# Editing a nanobody against a staphylococcal racemase family protein

The target was an aspartate/glutamate racemase family protein from Staphylococcus, possibly a single domain of it: MNDLKHIGILAITAPGASLTYRKLVKSAFQHPEINGHPDITLHSINYAKYKASKGKTNMGDSWSKLLKETITKLENAGAELIICPSNTPHKFYNDIIEEINVEWLHIVESSKNEILKKDYKKPLLLGTKETLISNTFEPFFKNTDVSLIKPNENEIDHINQIISDELIKDNITNDSKYFFESLIKKYRESDNIDSVILGCTELPIIIDESITDLHLVDTTQTLADYALEHAIKQ

The starting binder was a 118-residue nanobody: QVQLQESGGGLVQAGGSLRLSCAGSGRLSDFHSVAWFRQAPGKEREFVSSIYMKSGFKVYRDSVKGRFTIARDNAANAVYLQMNSLKPEDTAVYYCAAQGMKYLEEYWGQGTQVTVSS

The predicted pose of the binder on its target:
Amino acid sequence: MNDLKHIGILAITAPGASLTYRKLVKSAFQHPEINGHPDITLHSINYAKYKASKGKTNMGDSWSKLLKETITKLENAGAELIICPSNTPHKFYNDIIEEINVEWLHIVESSKNEILKKDYKKPLLLGTKETLISNTFEPFFKNTDVSLIKPNENEIDHINQIISDELIKDNITNDSKYFFESLIKKYRESDNIDSVILGCTELPIIIDESITDLHLVDTTQTLADYALEHAIKQ
Amino acid sequence: QVQLQESGGGLVQAGGSLRLSCAGSGRLSDFHSVAWFRQAPGKEREFVSSIYMKSGFKVYRDSVKGRFTIARDNAANAVYLQMNSLKPEDTAVYYCAAQGMKYLEEYWGQGTQVTVSS
């Protein structure tokens, strides 16, 4: 049985973080080489501080400081590996990683590693508008054999509207289900996509094997799986 | 400007082994990760394996897992790819690539030819 690093979860949203925690535990019990999950510490950021930081012109500096403080709390609690199931905090990854001693596994890096391992060539990236316009994913695929495909601007706006108006509230409509089914079919035909990246925690609620037979890369699931693999001590 | 140089390529019969080495003009341990890619004539370059330089965590393309082993040697300032049970489809130019910590900048070697005969 392998010894496991203590995993710290930096939680921004309760649904995404609780889902990631459950996926991590499930993956650990399904793993053929380990016996159960590691020590896991989750820190949920104070909601008032989070809201205040989003409303400010200098949000980047305020958020970076809040993230560093939270990572320090997790490390002090014994965390040896940090994960964050939200994309937006990773905008500060490069600056924060230089100022902390604990390892932080980047969410996009986990998905990239799965895509490379599985030899997917043309993944379609779905996610929030912020994720899709922020160029968060593209640098990880530079100089690889992977061609990252993104929806057009109107489709990005529609996807974002479904996420914000419906999926965050755990509300699934047939119109939105048909929209995603049609969108994936369109890009399969026009761009010969071979996989779909579910780039936020809400998308698996509506996108599964019932609407497509393409391979799905759930960024929450890959983060959980690769965190567990990364936690295995040599 | 970091320079990377691969060595250890050559001709080998199917079932044989080769060990590739990646050396750098700068310290490889300062990078986020070091990876091996390969490119056969007329094909796209493809990922083979990578190692995270701080943690030692390793990633393998599924088709090489169990046959290939990536390792780092910080004292020798090198990353190795041990390739066992080689197959003709492993024939390619193998490239070492290092990825920087902050901006994901990438540095590539010139490549080393591996030829696996049946």
């Amino acid at each position: 049985m392998n010894d496991l690093k203590h995993i710290g979860i930096l939680a921004i949203t309760a649904p995404g973080a609780s889902l990631t925690y459950r996926k991590l535990v499930k993956s650990a019990f399904q793993h053929p080489e380990i016996n159960g999950h590691p020590d896991i510490t989750l820190h949920s950021i104070n909601y008032a501080k989070y809201k205040a930081s989003k409303g400010k012109t200098n949000m980047g500096d305020s958020w970076s400081k809040l993230l560093k403080e939270t990572i320090t709390k997790l490390e002090n609690a014994g965390a040896e590996l940090i994960i964050c199931p939200s994309n937006t905090p990773h905008k500060f990854y490069n600056d924060i990683i230089e100022e902390i001693n604990v390892e932080w596994l980047h969410i996009v890096e986990s998905s990239k590693n799965e895509i490379l391992k599985k030899d997917y060539k043309k993944p379609l990236l779905l996610g929030t508008k912020e994720t899709l316009i922020s160029n968060t994913f593209e640098p990880f695929f530079k100089n690889t054999d992977v061609s990252l495909i993104k929806p057009n601007e109107n489709e990005i706006d529609h996807i974002n509207q479904i996420i914000s108006d419906e999926l965050i509230k755990d509300n699934i409509t047939n119109d939105s289900k048909y929209f995603f089914e049609s969108l994936i079919k369109k890009y399969r035909e026009s761009d010969n996509i071979d996989s779909v990246i579910l780039g936020c925690t809400e998308l698996p609620i509506i996108i599964d094997e019932s609407i497509t037979d393409l391979h799905l890369v759930d960024t929450t699931q890959t983060l959980a799986d690769y965190a567990l693999e990364h936690a295995i001590k040599q | 400007q970091v320079q990377l140089q691969e060595s250890g390529g050559g001709l080998v019969q199917a079932g044989g082994s080769l060990r590739l080495s990646c050396a750098g003009s700068g310290r490889l341990s300062d990078f986020h990760s070091v990876a091996w890619f390969r490119q056969a004539p007329g094909k796209e370059r493809e990922f083979v394996s990578s190692i995270y330089m701080k943690s030692g965590f390793k990633v393998y393309r599924d088709s090489v897992k169990g046959r290939f082993t990536i390792a780092r040697d910080n004292a020798a300032n090198a990353v190795y790819l041990q390739m066992n049970s080689l197959k003709p489809e492993d024939t390619a130019v193998y490239y070492c690539a290092a990825q920087g910590m902050k901006y994901l900048e990438e540095y590539w070697g010139q490549g080393t030819q591996v030829t696996v005969s049946s």

The site was largely helical and rich in charge. The binder's CDR1 and CDR2 loops met target Glu109, with CDR2 extending to Tyr226, Glu229 and His230, while CDR3 lay against target Asn94, Glu98, Pro139 and Phe140. The framework also took part, around target Leu116 to Asp119 and at Asn143.

Residues are numbered sequentially along each chain, not by an antibody scheme. All structures and binding outcomes here were computed, and none was measured.

## Design 1: phenylalanine 57 to glutamine

Phe57, in the binder's CDR2, rested against target Tyr226, Glu229 and His230. Replacing it with glutamine was predicted to be damaging. Gln57 hydrogen-bonded to the backbone of Glu229 and stayed against His230, but no longer reached Tyr226. The new bond probably did not repay the cost of taking a polar amide out of water. The starting sequence remained the working design.

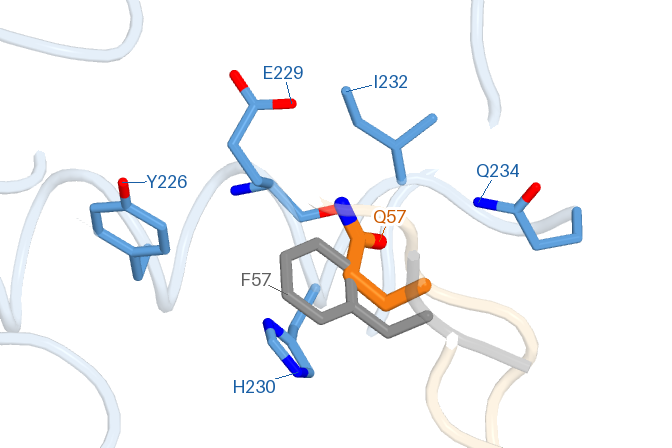
Phenylalanine 57 to glutamine beside target Tyr226, Glu229 and His230, with the old side chain gray, the new one orange and target residues blue. The close-ups each come from a single predicted structure, whose polar contacts are dashed; some don't hold up in repeat predictions, and the text doesn't count them.

## Design 2: phenylalanine 57 to aspartate

The same ring, lying on target Tyr226, Glu229 and His230, was next exchanged for aspartate. This design was expected to be a much weaker binder and was dropped. It could not be placed reliably on the target, so there were no contacts to interpret, although repulsion from Glu229 was a plausible cause.

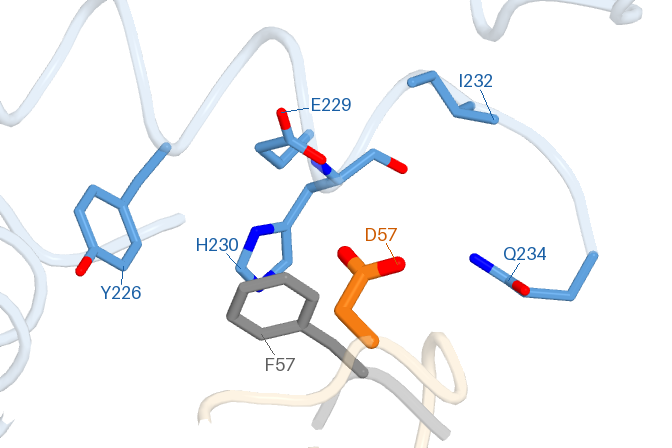
Phenylalanine 57 to aspartate, with target Tyr226, Glu229 and His230.

## Design 3: leucine 104 to tyrosine

In CDR3, binder Leu104 touched target Pro139 and Phe140. Tyrosine here was predicted to be advantageous, and it entered the working design. Tyr104 kept Pro139 and traded Phe140 for target Asn94, while its binder neighbour Tyr103 gained contacts with target Tyr93 and His106. The larger ring may have seated the loop better, outweighing a new approach between two acids, binder Glu46 and target Asp145.

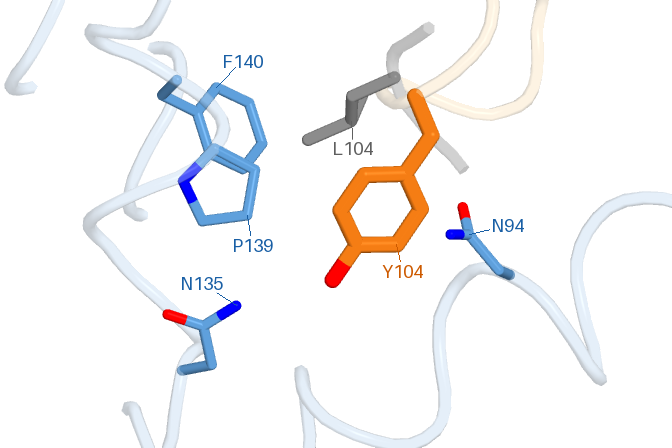
Leucine 104 to tyrosine, with target Asn94, Pro139 and Phe140.

## Design 4: phenylalanine 57 to alanine

Alanine removed the ring with which binder Phe57 covered target Tyr226, Glu229 and His230. The result was expected to be a stronger binder, and the edit was carried forward. Ala57 touched only His230 in this model, but binder Tyr52 now reached Tyr226. Packing was lost between binder His32 and target Glu109, and between binder Phe37 and target Thr144. A methyl group perhaps made room for Tyr52 without bringing in a polar group, as glutamine and aspartate had.

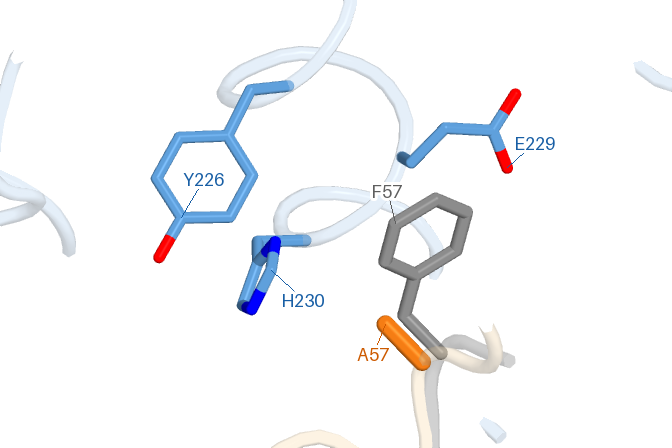
Phenylalanine 57 to alanine, with target Tyr226, Glu229 and His230.

## Design 5: histidine 32 to arginine and lysine 54 to arginine

Binder His32 hydrogen-bonded to target Glu109, while binder Lys54 only grazed target Asn101 and Glu103. Changing both to arginine was predicted to be advantageous, and both joined the working design. Arg32 formed a salt bridge with Glu109, and Arg54 settled against Glu103. Long, positive side chains probably suited this acidic patch, though neither edit could be credited separately.

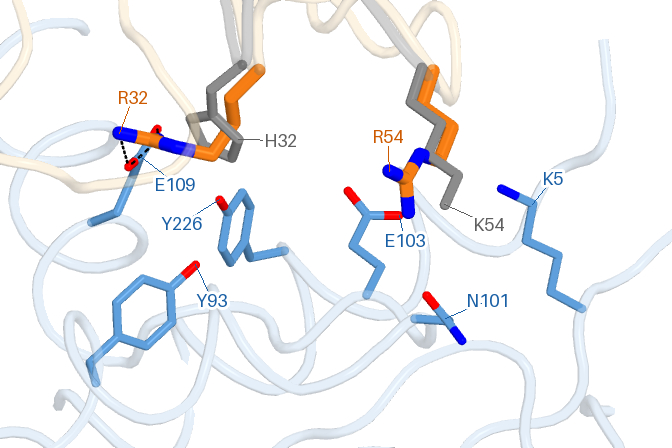
Histidine 32 to arginine and lysine 54 to arginine, with target Asn101, Glu103 and Glu109.

## Design 6: glutamate 106 to asparagine

Binder Glu106, in CDR3, made a hydrogen bond to target Asn143. Asparagine was predicted to be tolerated, with no gain, and was not kept. It found no lasting partner, and binder Arg32 exchanged its salt bridge with target Glu109 for a hydrogen bond and packing with target Tyr93. Either the lost interactions were worth little or the new ones made up for them.

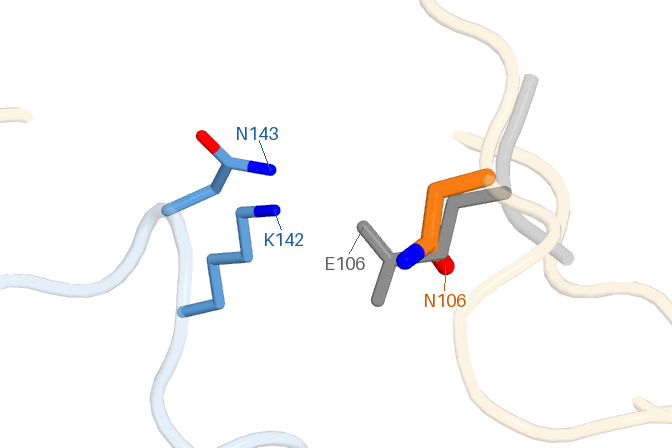
Glutamate 106 to asparagine, with target Lys142 and Asn143.

## Design 7: tyrosine 52 to histidine and alanine 57 to arginine

Binder Tyr52 hydrogen-bonded to target Glu109 and Asn113 and leaned on Tyr226 and His230, while binder Ala57 by now touched target Glu229 and His230. With histidine and arginine in their places, a far weaker binder was expected, and the pair was discarded. His52 bonded to target Glu103 and retained only His230 of its former partners. Arg57 gained a salt bridge and a backbone hydrogen bond with Glu229. Loss of the tyrosine's network, renewed bulk at 57, or both could have been responsible.

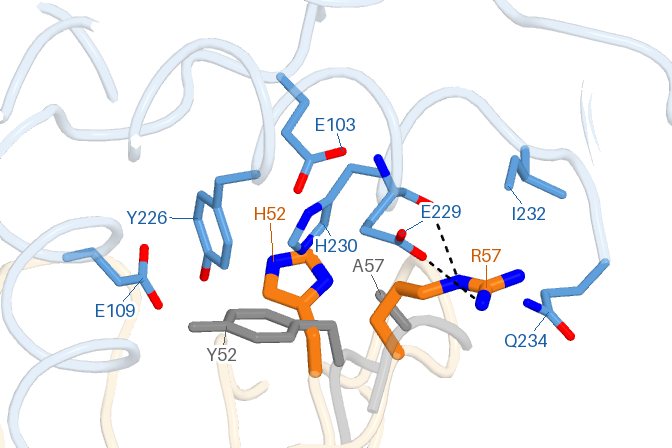
Tyrosine 52 to histidine and alanine 57 to arginine, with target Glu103, Glu109, Glu229 and His230.

## Design 8: methionine 101 to arginine

Binder Met101 merely brushed target Tyr93 and Ile97. The edit to arginine was predicted to be neutral, leaving the working design as it was. Arg101 lay along Ile97 and hydrogen-bonded to the target backbone at Ile97 and Ile100. Those bonds may simply have replaced similar ones to water.

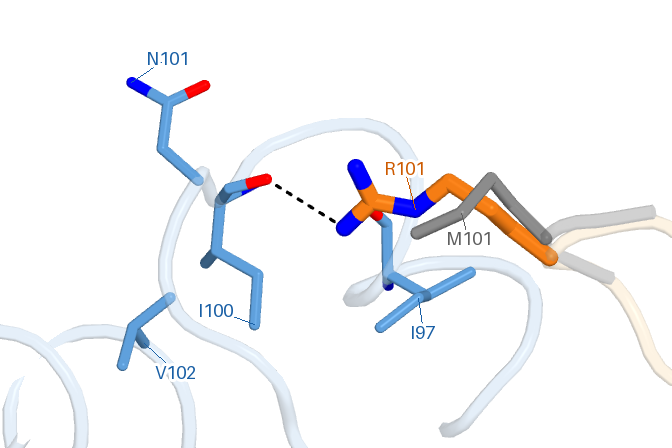
Methionine 101 to arginine, with target Ile97 and Ile100.

## Design 9: tyrosine 103 to phenylalanine and tyrosine 104 to arginine

Binder Tyr103 sat among target Asn94, His106, Pro139 and Phe140, its backbone bonded to Asn94, and binder Tyr104 touched Pro139. Substituting phenylalanine and arginine was expected to give a comparable binder, and neither was retained. Phe103 kept the backbone bond and contacted target Tyr93, His106, Glu109 and Phe140, while Arg104 made only glancing contact. New hydrogen bonds from binder Arg32 to target Tyr93 and Trp104, and from binder Ser55 to target His230, may have balanced the looser packing on Pro139.

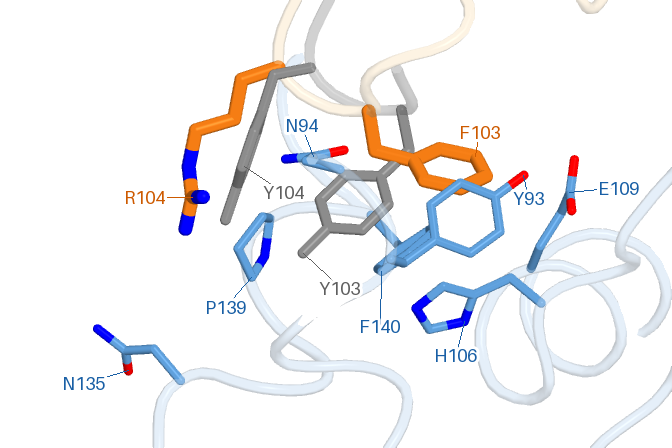
Tyrosine 103 to phenylalanine and tyrosine 104 to arginine, with target Asn94, His106, Pro139 and Phe140.

## Design 10: tyrosine 52 to arginine

Arginine replaced binder Tyr52, which linked target Glu109 and Asn113 with Tyr226 and His230. The prediction was for a weaker binder, so tyrosine stayed. Arg52 formed salt bridges with target Glu103 and Glu109 and a hydrogen bond to His230, but lost Asn113 and Tyr226. Extra charge pairing apparently could not replace the ring's packing, perhaps because binder Arg32 already served Glu109.

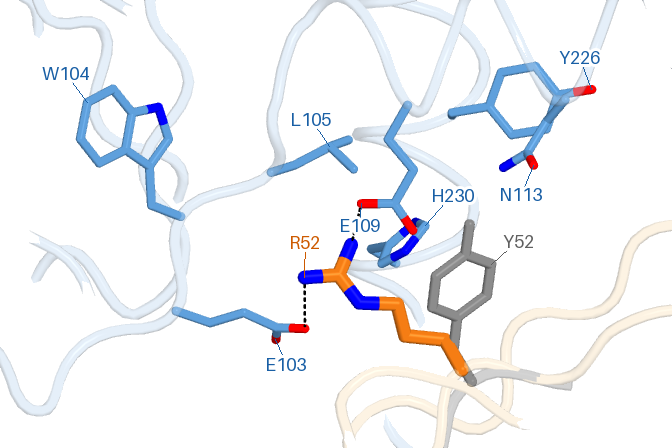
Tyrosine 52 to arginine, with target Glu103, Glu109, Asn113, Tyr226 and His230.

## Design 11: valine 59 to asparagine and methionine 101 to phenylalanine

Binder Val59 rested on target Asn113, and binder Met101 skimmed target Tyr93 and Ile97. Asparagine and phenylalanine together were predicted to be damaging and were set aside. Asn59 swapped packing for a hydrogen bond to the backbone of Asn113, Phe101 met Ile97, and binder Ser55 bonded to target His230. Losing valine's nonpolar contact may have been costly, but the phenylalanine could equally have contributed.

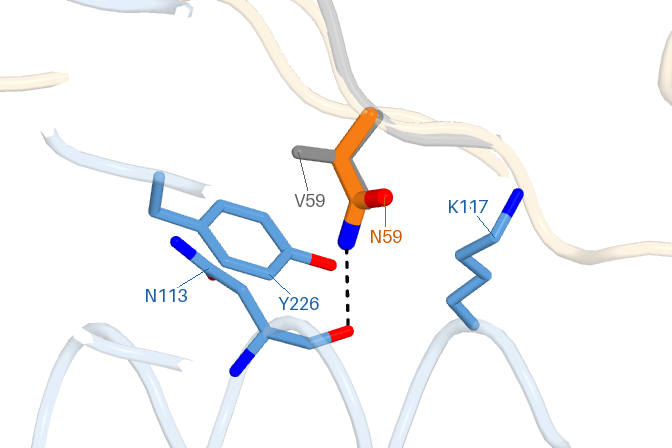
Valine 59 to asparagine, with target Asn113, Lys117 and Tyr226.

## Design 12: glycine 56 to serine

Binder Gly56 lay just within reach of target Gln234. Serine was expected to leave binding much the same and was not adopted. It made fuller contact with Gln234, but this last residue of the modelled chain was probably too mobile to offer much.

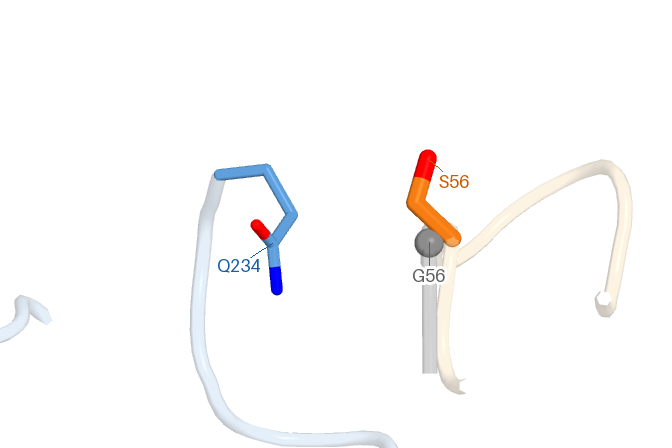
Glycine 56 to serine, with target Gln234.

## Design 13: tyrosine 52 to arginine and tyrosine 103 to isoleucine

Arginine again replaced binder Tyr52, the partner of target Glu109 and Asn113, while isoleucine replaced binder Tyr103 against target Asn94, His106, Pro139 and Phe140. The combination was predicted to be tolerated but did not displace the working design. Arg52 again bridged target Glu103 and Glu109. Ile103 preserved the backbone bond to Asn94 and most of the packing, adding target Tyr93. Since Arg52 alone had been unfavorable, isoleucine may have compensated, though it was never tried by itself.

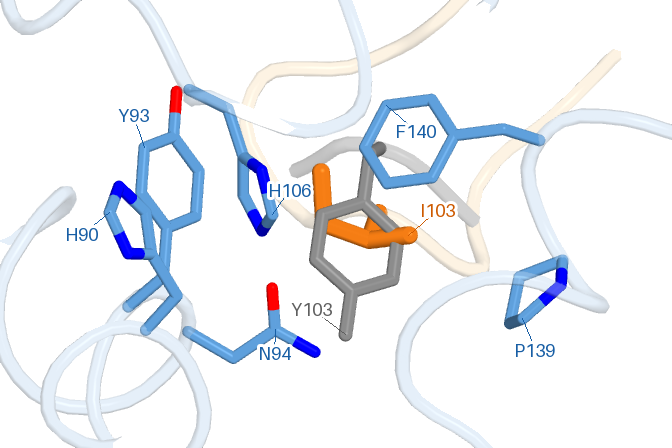
Tyrosine 103 to isoleucine, with target Tyr93, His106, Pro139 and Phe140.

## Design 14: arginine 32 to lysine and tyrosine 103 to tryptophan

Binder Arg32 paired with target Glu109, and binder Tyr103 occupied the patch around target His106 and Phe140. Lysine and tryptophan made no appreciable difference to predicted binding and were not carried forward. Lys32 maintained the salt bridge, while Trp103 added target Tyr93 but lost the backbone bond to target Asn94. Conserving the charge and the aromatic surface was probably enough.

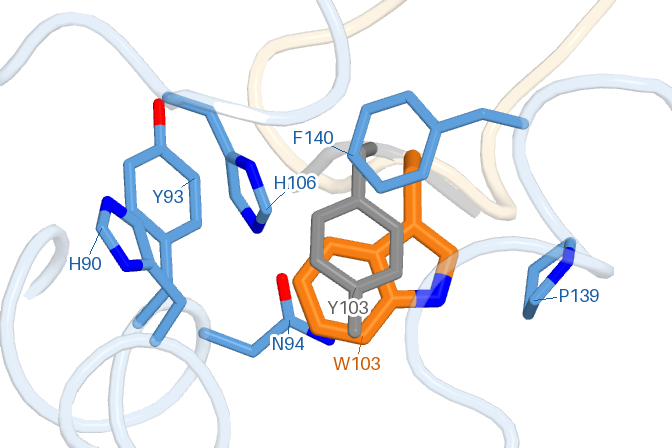
Tyrosine 103 to tryptophan, with target Tyr93, Asn94, His106 and Phe140.

## Design 15: tyrosine 52 to phenylalanine and tyrosine 103 to serine

These edits removed the hydroxyl of binder Tyr52, beside target Glu109 and Asn113, and the ring of binder Tyr103, against target His106, Pro139 and Phe140. A binder of similar strength was expected, and the working design stood. Phe52 lost its hydrogen bonds but lay against target Glu109, Asn113 and His230. Ser103 still touched Phe140 and bonded to target Asn94 through both backbone and side chain, while binder Arg32 gained a salt bridge with target Glu103. The ring at 52 may have mattered more than its hydroxyl, although the new polar contacts could have masked a loss.

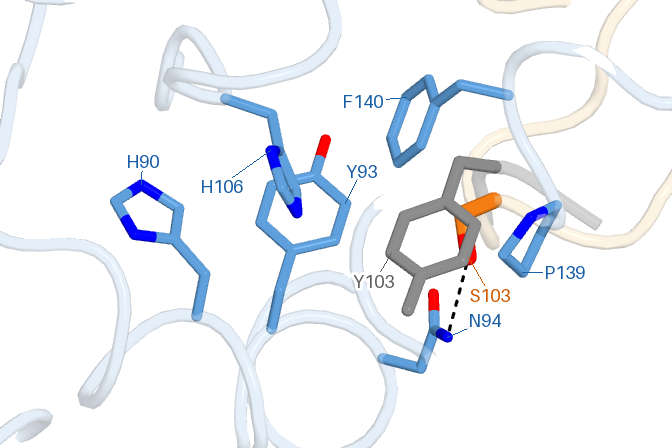
Tyrosine 103 to serine, with target Asn94, His106 and Phe140.

## The final design and what the target favored

The best design overall was design 5, which combined histidine 32 to arginine, lysine 54 to arginine, phenylalanine 57 to alanine and leucine 104 to tyrosine. Its interface was modelled with confidence, and it was expected to be a far stronger binder than the starting nanobody.

Its sequence was: QVQLQESGGGLVQAGGSLRLSCAGSGRLSDFRSVAWFRQAPGKEREFVSSIYMRSGAKVYRDSVKGRFTIARDNAANAVYLQMNSLKPEDTAVYYCAAQGMKYYEEYWGQGTQVTVSS

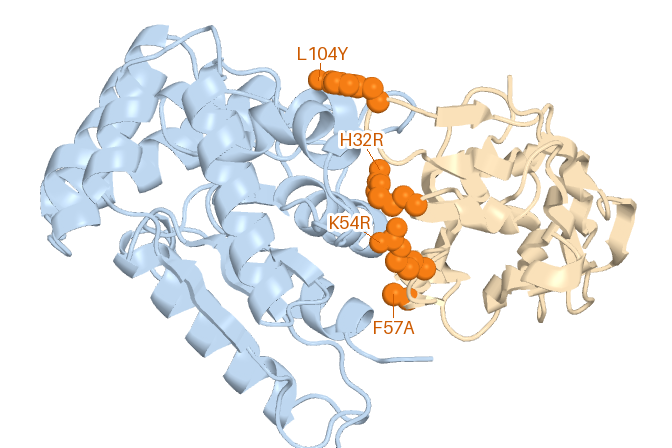
The final complex, with the target pale blue, the binder pale orange and side chains that differ from the start as orange spheres.

The predictions favored positive side chains at binder positions 32 and 54, facing target Glu109 and Glu103, together with a six-membered aromatic ring at 52 and a small, nonpolar residue at 57. In CDR3 they preferred tyrosine to leucine at 104, beside target Pro139. Binder position 103 accepted varied side chains in paired edits, all of which kept contact with target Asn94 and Phe140.

Several unedited contacts also carried the modelled interface: binder Phe47 on target Leu116, binder Trp108 on target Asn143, and salt bridges from binder Arg61, Asp62 and Lys102 to target Asp119, Lys118 and Glu98, respectively.

The predictions argued against glutamine and especially aspartate at binder position 57, and against arginine at 52 on its own. They also disfavored His52 with Arg57, and Asn59 with Phe101. Despite this target's many charges, an added salt bridge or hydrogen bond often brought no predicted gain, particularly when it came at the expense of existing packing.